Guess the swap: an antibody Fv against a DUF3221 domain-containing protein

The target is a DUF3221 domain-containing protein from Clostridia; the binder is an antibody Fv, and residues are numbered sequentially along each chain.

Target sequence: MGKSSCIVNEAGDGMLNISDMEGNSFTFQTDAAGLQVNDKIFVYYTGNLEDGTAQVLRVEKYVSEV

Starting design, heavy and light chains: VH: EVKLVESGGGLVQPGGSLRLACATSGFTFGDALTSWVRQPPGKALEWLGFIQKKGKTITTEYSASVKGRFTISRDNSQSSLYLQMNTLRAEDSATYYCARTKGPRFYFFHYWGQGTLVTVSA VL: DIVMTQSPSSLAVSAGEKVTMNCKSSQSLFKELLEMNGLAWYQQKPGQSPKLLIYWASLRASGVPDRFTGSGSGTDFALTISSVQAEDLAVYYCKQHYDLFTFGGGTKLEIK

Backbone model:
């Protein structure tokens, strides 16, 4: 199981596009309800991001604690 | 495999023009940012400008040192970026690199070409 | 415009020694919403193109050895090589991406 800090690039209608903190961009077919562009999230996934086998388990929205 | 190859460098007289190309391959054409960066022989790297496509909008920005003289453009059909350099001066002599991010955010230049040499000399 | 100042401009050390080089910015590079500093380090070996070494001031890019450590916050940043190897002969550049991009002047590392 993987966990990645990400920023939302695009979200809606069962699609989520994100950037990780290194700048890689990924698109997932997953529920993105309540997410907006620029939201800071954790993405929990199975599989491997590099070979495109990753599947999203869940998404956790977080905000800066300052 | 992401690959960037610069071309079009050469010898040019002061006041002249030159067009450089950056051929790109091995990535999905997307919203990644591509920059031109130059390095005079034996001197530091200098960022010149970038081009980035976000959706249908194409954005360019330039350093103050080249704004008004240099123009960056792209051709999606040929996976190429260009640097048009006008009104060249001796201080524009350098190796010119193109450099690219992995995606649309967080502008770390993960990918670099080998560079192409421009010499501006009378 | 953000000015990036690197020091020293050059240094020479023996293999196995620890080195630290510095990078100062004319204004804070701290991105408050991300809680990260918009600062990267690049390595350029003789005759080669630059290579990303450190991003977000302290994170190693893929394939970068553990002997490279980025540190600092705000306006003061450092790159440390804990045990210099012969292949570390290079010029090291810091770069900000807080507002457009600016490279520092570089620190040339030579191995005696």
């Amino acid at each position: 199981m993987g966990k990645s800090s990400c920023i939302v690039n695009e979200a809606g209608d069962g699609m989520l596009n994100i950037s990780d903190m290194e700048g890689n961009s990924f698109t997932f077919q997953t529920d993105a309800a309540g997410l907006q562009v620029n939201d800071k999230i954790f993405v929990y996934y199975t599989g491997n991001l590099e070979d495109g086998t990753a599947q999203v388990l869940r998404v956790e929205k977080y905000v800066s604690e300052v | 495999e992401v690959k960037l190859v610069e071309s079009g460098g050469g010898l040019v007289q002061p006041g002249g023009s030159l067009r450089l190309a950056c051929a790109t391959s091995g990535f999905t054409f997307g919203d990644a940012l591509t920059s031109w960066v130059r390095q005079p022989p034996g001197k530091a790297l200098e960022w010149l400008g970038f081009i980035q496509k976000k959706g249908k909008t194409i954005t360019t920005e330039y350093s103050a040192s080249v704004k008004g003289r240099f123009t960056i453009s792209r051709d999606n059909s040929q996976s190429s970026l260009y640097l048009q350099m006008n009104t060249l001066r001796a201080e524009d002599s350098a190796t010119y690199y193109c450099a690219r991010t992995k995606g649309p955010r967080f502008y770390f230049f993960h990918y670099w070409g080998q560079g192409t040499l421009v010499t501006v000399s009378a | 415009d953000i000015v990036m100042t690197q020091s020293p401009s050059s240094l020479a050390v023996s293999a196995g020694e620890k080195v630290t080089m510095n990078c100062k910015s004319s204004q804070s590079l701290f991105k408050e919403l991300l809680e990260m500093n918009g600062l990267a380090w690049y390595q350029q070996k003789p005759g080669q193109s630059p290579k990303l070494l450190i991003y977000w001031a302290s994170l190693r890019a893929s394939g970068v050895p553990d002997r490279f450590t980025g540190s600092g916050s705000g306006t003061d940043f450092a790159l440390t090589i804990s045990s210099v190897q012969a292949e570390d002969l290079a010029v090291y550049y810091c770069k900000q991406h807080y507002d457009l991009f600016t490279f520092g002047g570089g620190t040339k590392l030579e191995i005696k």

All structures here are computer models, and every verdict on binding comes from a model's own scoring of the interface, not from a laboratory measurement.

Q: Three swaps go in together: G55A in heavy CDR-H2, and L33F and L34F side by side in light CDR-L1. What happens to the modelled interface?

A: It improves greatly, so all three swaps are kept in the reference, the best design so far, against which each later variant is judged. Light L33 makes only a backbone H-bond to the target's K40, while F33 lies against S5, C6, K40, I41, F42 and Y62. Light L34 makes marginal contact with I7 and K40; F34 settles on S5, I7 and M21. Heavy F108 also gains contact with E22, while heavy 55 has no steady contact before or after. Probably the large aromatic rings suit this partly hydrophobic surface, though the swaps aren't tested separately.

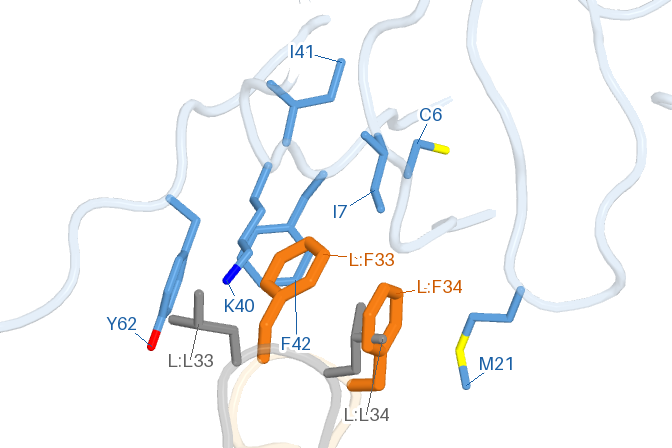
Close-up of light L33F and L34F, with old side chains in gray, new ones in orange and the target's C6, I7, M21, K40, I41, F42 and Y62 in blue. The close-ups each come from a single predicted structure, whose polar contacts are dashed; the discussion ignores those that don't recur across predictions.

Q: The same two light CDR-L1 positions change again, with F33R and F34Y. Does polarity help here?

A: The pair is predicted to be severely damaging, and neither swap is kept. R33 gives up the broad contact of F33 for a side-chain H-bond to the backbone of the target's N38 and a backbone H-bond to K40. Y34 keeps I7 but loses S5 and M21. Heavy F108 also leaves E22, and light M36 leaves M21. A likely reason is that a charged arginine is a poor stand-in for an aromatic ring on this patch.

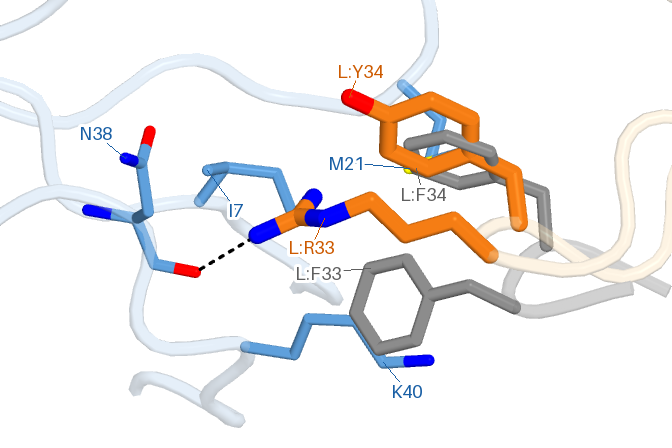
Close-up of light F33R and F34Y near the target's I7, M21, N38 and K40.

Q: What if K102L in heavy CDR-H3 is paired with F34N in light CDR-L1?

A: The modelled interaction gets much weaker, and the reference stands. In the reference, heavy K102 forms a salt bridge with the target's E22 and an H-bond to N24, and light F34 covers S5, I7 and M21. With the variant, the model finds no reliable placement, so there are no new contacts to read. Leucine has no charge to offer E22, which may be part of the problem, but asparagine at light 34 could matter as much.

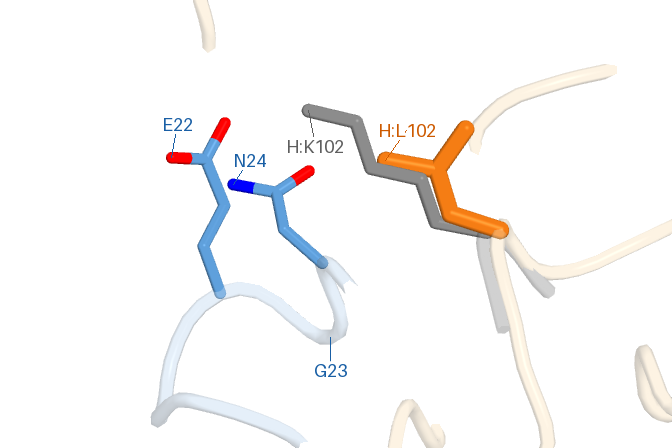
Close-up of heavy K102L near the target's E22, G23 and N24.

Q: Two heavy-chain swaps come next: K54N in CDR-H2 and F108L in CDR-H3. How do they fare?

A: The modelled interface improves clearly, and both swaps join the reference. K54 has no steady contact; N54 comes within marginal reach of the target's N9 and V37. L108 stays against E22, just as F108 does, and heavy H110 gains a side-chain H-bond to the backbone of E22. These are small changes, and they don't fully explain the gain or show which swap earns it.

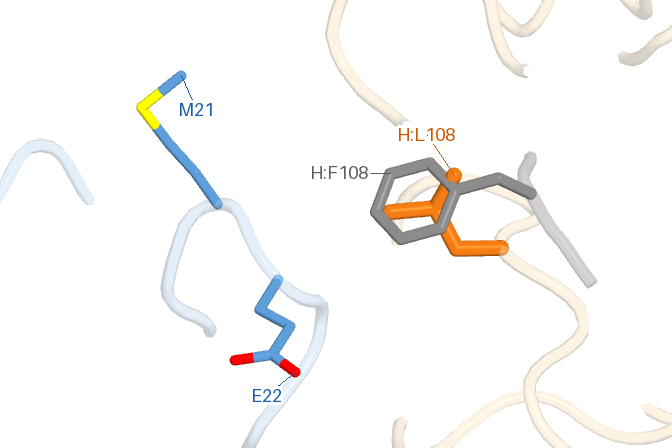
Close-up of heavy F108L near the target's M21 and E22.

Q: Now the light chain takes Y55V, in the framework, and W56R, in CDR-L2. Can the interface absorb both?

A: No: the variant is predicted to be severely damaging, and it is dropped. In the reference, Y55 rests against the target's E22, while W56 covers M21 and makes a side-chain H-bond to its backbone. The variant yields no dependable pose. Both swaps remove an aromatic ring, a plausible cause, but the two losses can't be told apart.

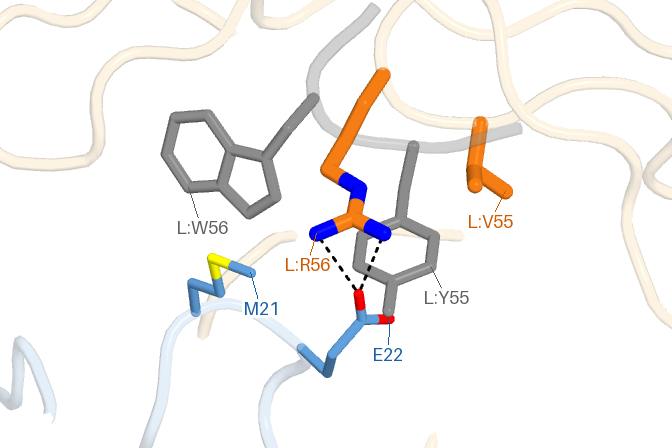
Close-up of light Y55V and W56R near the target's M21 and E22.

Q: Light CDR-L1 receives E32Q and F33V. Is a smaller hydrophobic side chain enough at 33?

A: The modelled interface deteriorates, though not drastically, and the reference is unchanged. F33, which by now reaches I7 as well as its earlier neighbors, gives way to a valine that only grazes the target's N38 and K40. Q32 loses a marginal contact with Y62. Light F34 gains a backbone H-bond to K40 and light E35 an H-bond to Y62, but heavy F106 leaves D20, F34 leaves S5 and light M36 leaves M21. Valine is probably too small to cover the patch.

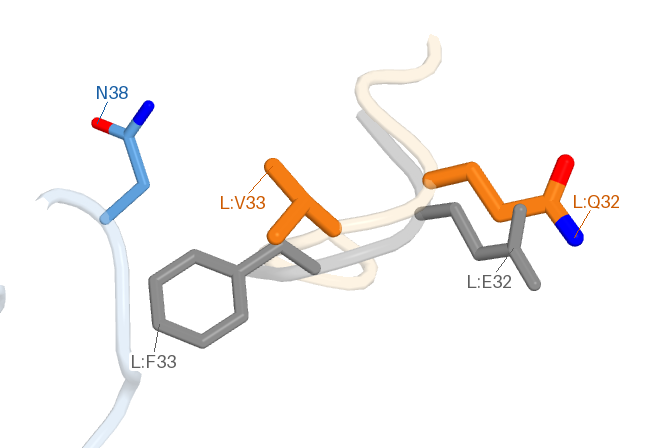
Close-up of light E32Q and F33V near the target's N38.

Q: How about a larger aromatic, F33W in light CDR-L1, together with Y55R in the light framework and L108I in heavy CDR-H3?

A: The modelled interaction gets much weaker, and none of the three is kept. W33 still covers the target's S5, K40, I41, F42 and Y62 but loses C6 and I7. R55 trades its tyrosine's packing on E22 for a salt bridge with the same residue. I108 lets go of E22 and only skims M21. The new salt bridge evidently doesn't make up for the rest, but the contacts can't say which swap costs most.

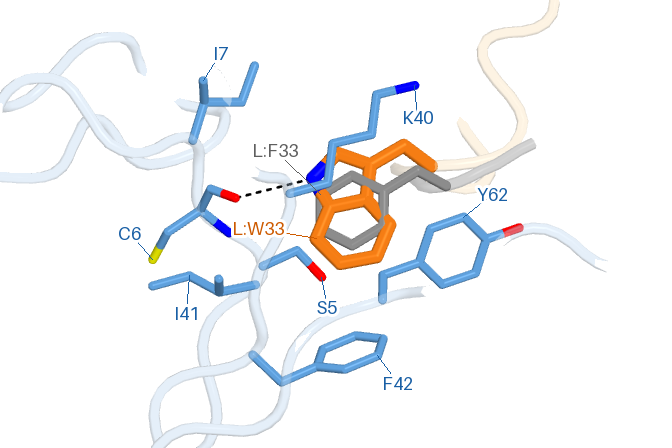
Close-up of light F33W near the target's S5, C6, I7, K40, I41, F42 and Y62.

Q: Heavy CDR-H3 takes G103N while light CDR-L1 takes F33L. What follows?

A: A large loss is predicted, and the reference holds. G103 pairs backbone to backbone with the target's G23; N103 gives that up, packing on G23 and H-bonding to S19 instead. L33 merely brushes N38. Heavy K102 and F106 pick up contacts with G23, N24 and E22, yet heavy R105 loses its hold on I7, V8 and S19. Leucine lacks the flat ring of phenylalanine, which may be why the patch is left uncovered.

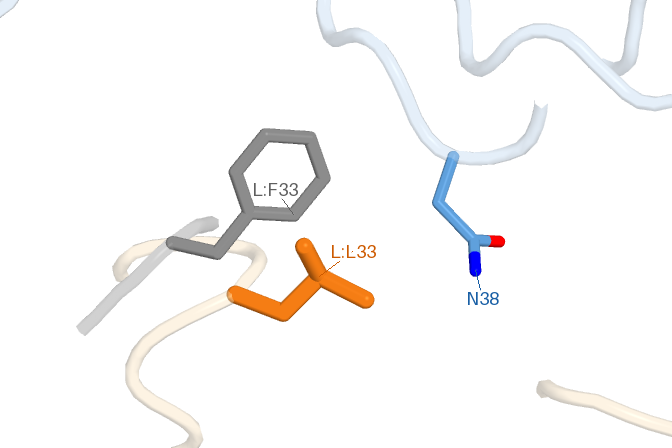
Close-up of light F33L near the target's N38.

Q: What if heavy 103 becomes bulky, with G103Y, alongside F33V in the light chain?

A: The variant is predicted to be severely damaging, and it goes no further. The model can't place it with confidence, so the backbone pairing of G103 with the target's G23 and the broad contact of F33 have no dependable replacement. Tyrosine is far larger than glycine and may not fit so close to the target, but F33V could contribute too.

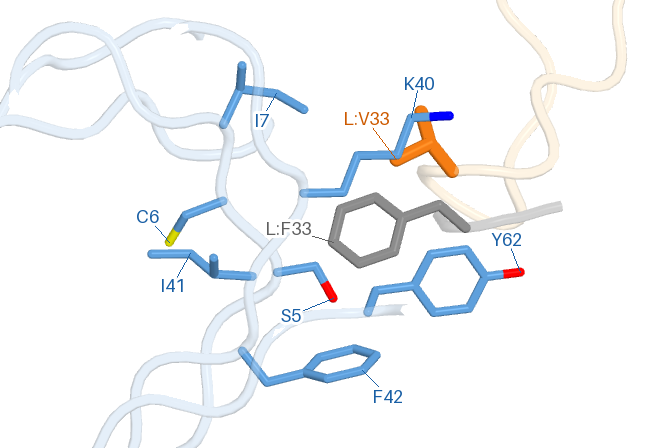
Close-up of light F33V near the target's S5, C6, I7, K40, I41, F42 and Y62.

Q: And with G103S and F106M in heavy CDR-H3, plus F33K in light CDR-L1?

A: The modelled interface deteriorates badly, and the reference stays put. Heavy F106 normally sits on the target's I7, D20 and M21, but here no trustworthy pose emerges for any of the three positions. One likely problem is charge: lysine at light 33 would bring a positive group towards the target's own K40.

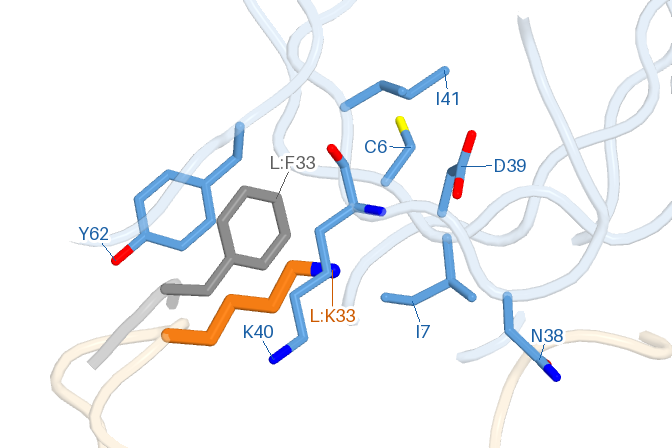
Close-up of light F33K near the target's C6, I7, N38, D39, K40, I41 and Y62.

Q: Two heavy CDR-H3 neighbors of R105 change, P104H and F106Y. Do extra polar groups pay off?

A: They are predicted to be very damaging together, and neither is retained. H104 keeps P104's contact with the target's N9 and adds H-bonds to N9 and S25. Y106, however, has no steady contact, where F106 covers I7, D20 and M21. The G103 pairing with G23 and the H110 contact with E22 also vanish, though heavy N54 gains V37. Tyrosine's added hydroxyl may sit poorly beside hydrophobic I7 and M21.

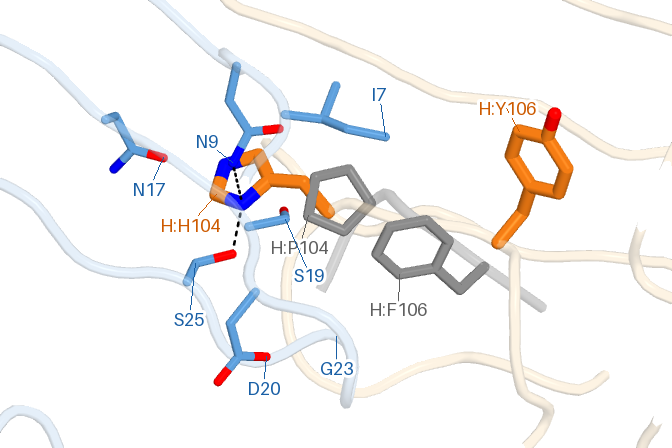
Close-up of heavy P104H and F106Y near the target's I7, N9, N17, S19, D20, G23 and S25.

Q: Next, N54H in heavy CDR-H2 meets W56Y in light CDR-L2. Better or worse?

A: Much worse, by the model's reckoning, so the reference keeps N54 and W56. H54 does gain ground, packing on the target's V37 and H-bonding to N38. Y56 still covers M21 but loses the H-bond that W56 makes to its backbone, and heavy G103 loses its pairing with G23. The loss may lie there rather than at 54, but the pair is never split.

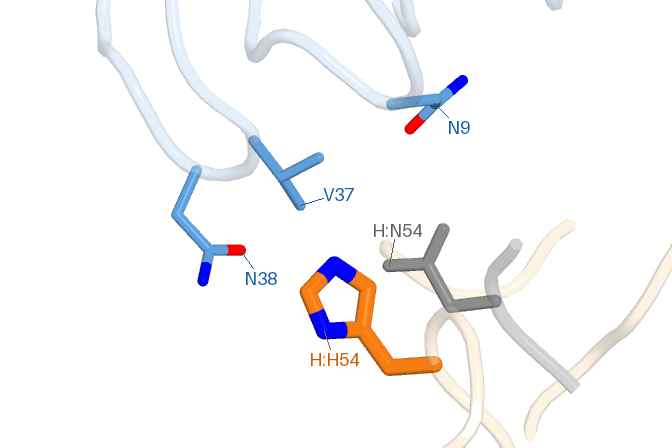
Close-up of heavy N54H near the target's N9, V37 and N38.

Q: Can a new charge help? P104R enters heavy CDR-H3, with F33L in light CDR-L1.

A: The modelled interaction gets much weaker, and both swaps are set aside. R104 looks productive, keeping the target's N9 and adding a salt bridge with E10 and a backbone H-bond to S25. But L33 has only marginal contact with N38 and K40, heavy F106 loses I7 and D20, and light F34 loses S5. The gains at 104 apparently can't offset the lost hydrophobic cover.

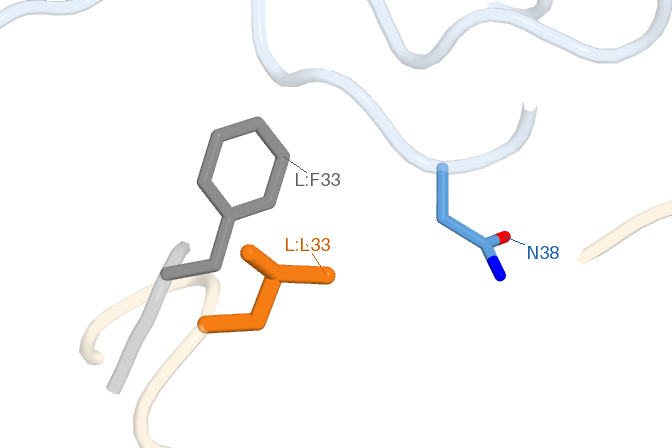
Close-up of light F33L near the target's N38.

Q: Heavy CDR-H1 takes F29L and heavy CDR-H2 takes N54I. What changes?

A: The pair is predicted to be advantageous, a clear gain, and both swaps enter the reference. Position 29 has no steady contact with either residue. N54 only grazes the target's N9 and V37, whereas I54 settles against N9, and heavy K102 now packs on E22 as well. Isoleucine's bulk may help it rest there, but the contacts explain the gain only in part.

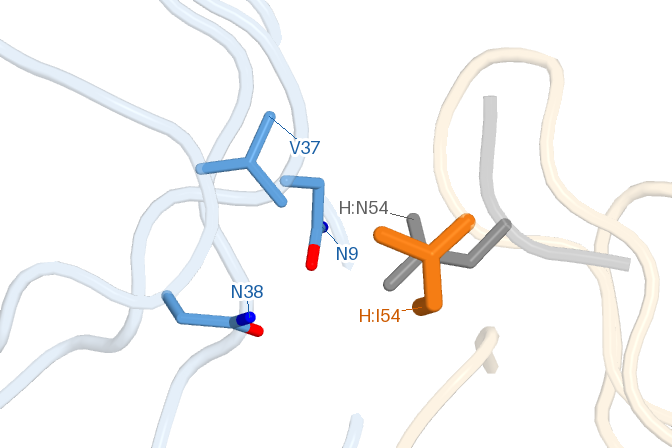
Close-up of heavy N54I near the target's N9, V37 and N38.

Q: F33Y keeps the ring and adds a hydroxyl in light CDR-L1, and Y55R returns in the light framework. Is this close enough?

A: Not quite: the modelled interface deteriorates, though less than in many variants, and the reference remains. Y33 holds the target's S5, K40, F42 and Y62 and makes side-chain H-bonds to the backbones of C6 and I41, but no longer packs on C6, I7 or I41. R55 again forms a salt bridge with E22, while heavy K102 and H110 lose their packing there. Which swap matters more is unclear.

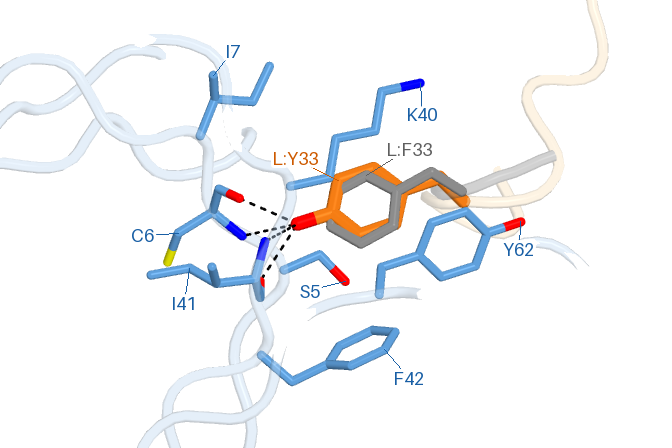
Close-up of light F33Y near the target's S5, C6, I7, K40, I41, F42 and Y62.

Q: What about two plain hydrophobic swaps, P104L in heavy CDR-H3 and F33I in light CDR-L1?

A: The variant is predicted to be severely damaging and is rejected. At 104 little changes, with marginal contacts before and after. I33 has no steady contact at all, and heavy K102, heavy F106 and light F34 lose E22, D20 and S5 respectively. Being hydrophobic is seemingly not enough at light 33 without the aromatic ring.

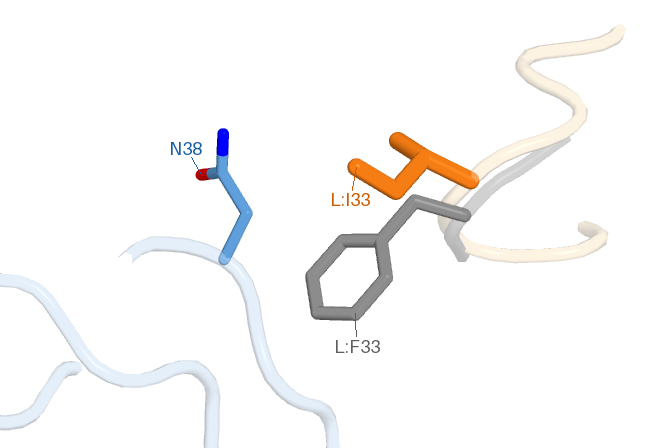
Close-up of light F33I near the target's N38.

Q: Finally, both light CDR-L1 aromatics go, with F33K and F34L. Does the interface hold?

A: It deteriorates heavily in the model, and the reference is unchanged. No reliable pose replaces F33's broad contact or F34's hold on the target's S5, I7 and M21. Losing two rings and placing a positive charge near K40 are both likely contributors.

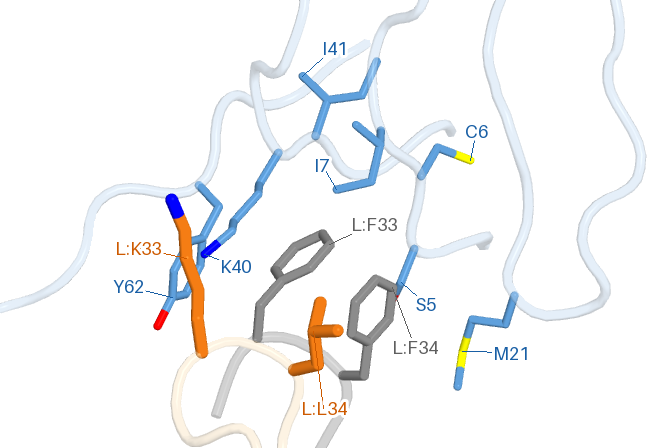
Close-up of light F33K and F34L near the target's S5, C6, I7, M21, K40, I41 and Y62.

The best design overall is therefore the reference that gained F29L and N54I. Against the start it carries F29L, K54I, G55A and F108L in the heavy chain and L33F and L34F in the light chain. Its modelled interface is far better than the starting one, though the model is only moderately confident in it.

Final design, heavy and light chains: VH: EVKLVESGGGLVQPGGSLRLACATSGFTLGDALTSWVRQPPGKALEWLGFIQKIAKTITTEYSASVKGRFTISRDNSQSSLYLQMNTLRAEDSATYYCARTKGPRFYLFHYWGQGTLVTVSA VL: DIVMTQSPSSLAVSAGEKVTMNCKSSQSLFKEFFEMNGLAWYQQKPGQSPKLLIYWASLRASGVPDRFTGSGSGTDFALTISSVQAEDLAVYYCKQHYDLFTFGGGTKLEIK

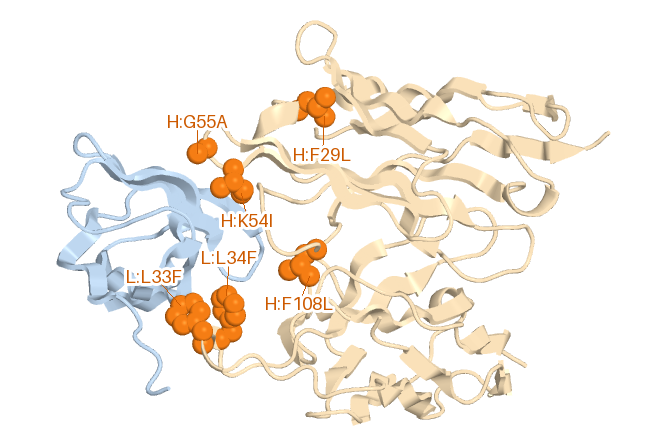
The whole final complex, with the target in pale blue, the binder in pale orange and the side chains that differ from the start as orange spheres.

What does this target want from a binder? The predictions favor a broad aromatic side chain at light 33, over the target's S5, C6, I7, K40, I41, F42 and Y62. Phenylalanine is the best seen; every variant that replaces it, whether with aliphatic, charged or other aromatic residues, scores worse, though always with another swap present. Phenylalanine is also favored at light 34, against S5, I7 and M21, with the same caution.

Around E22 and M21, the predictions favor keeping light Y55 and W56, and heavy K102 for its positive charge. Leucine at heavy 108 serves well against E22. A salt bridge from R55 doesn't rescue the variants that carry it.

In heavy CDR-H3, G103 is best left as glycine, pairing with the target's G23, and F106 as phenylalanine. R105, never varied, reaches I7, V8, N9, S19 and N38 and looks worth keeping. P104 gains nothing overall from polar, charged or aliphatic replacements, although its partner swaps may be to blame. Heavy 54 is more adaptable, with isoleucine against N9 the best seen.

The main things to avoid are charge or lost aromatic cover at light 33, and new polar contacts bought at the expense of that hydrophobic patch. Since most swaps were tried in company, these remain leanings of a model, not proven rules.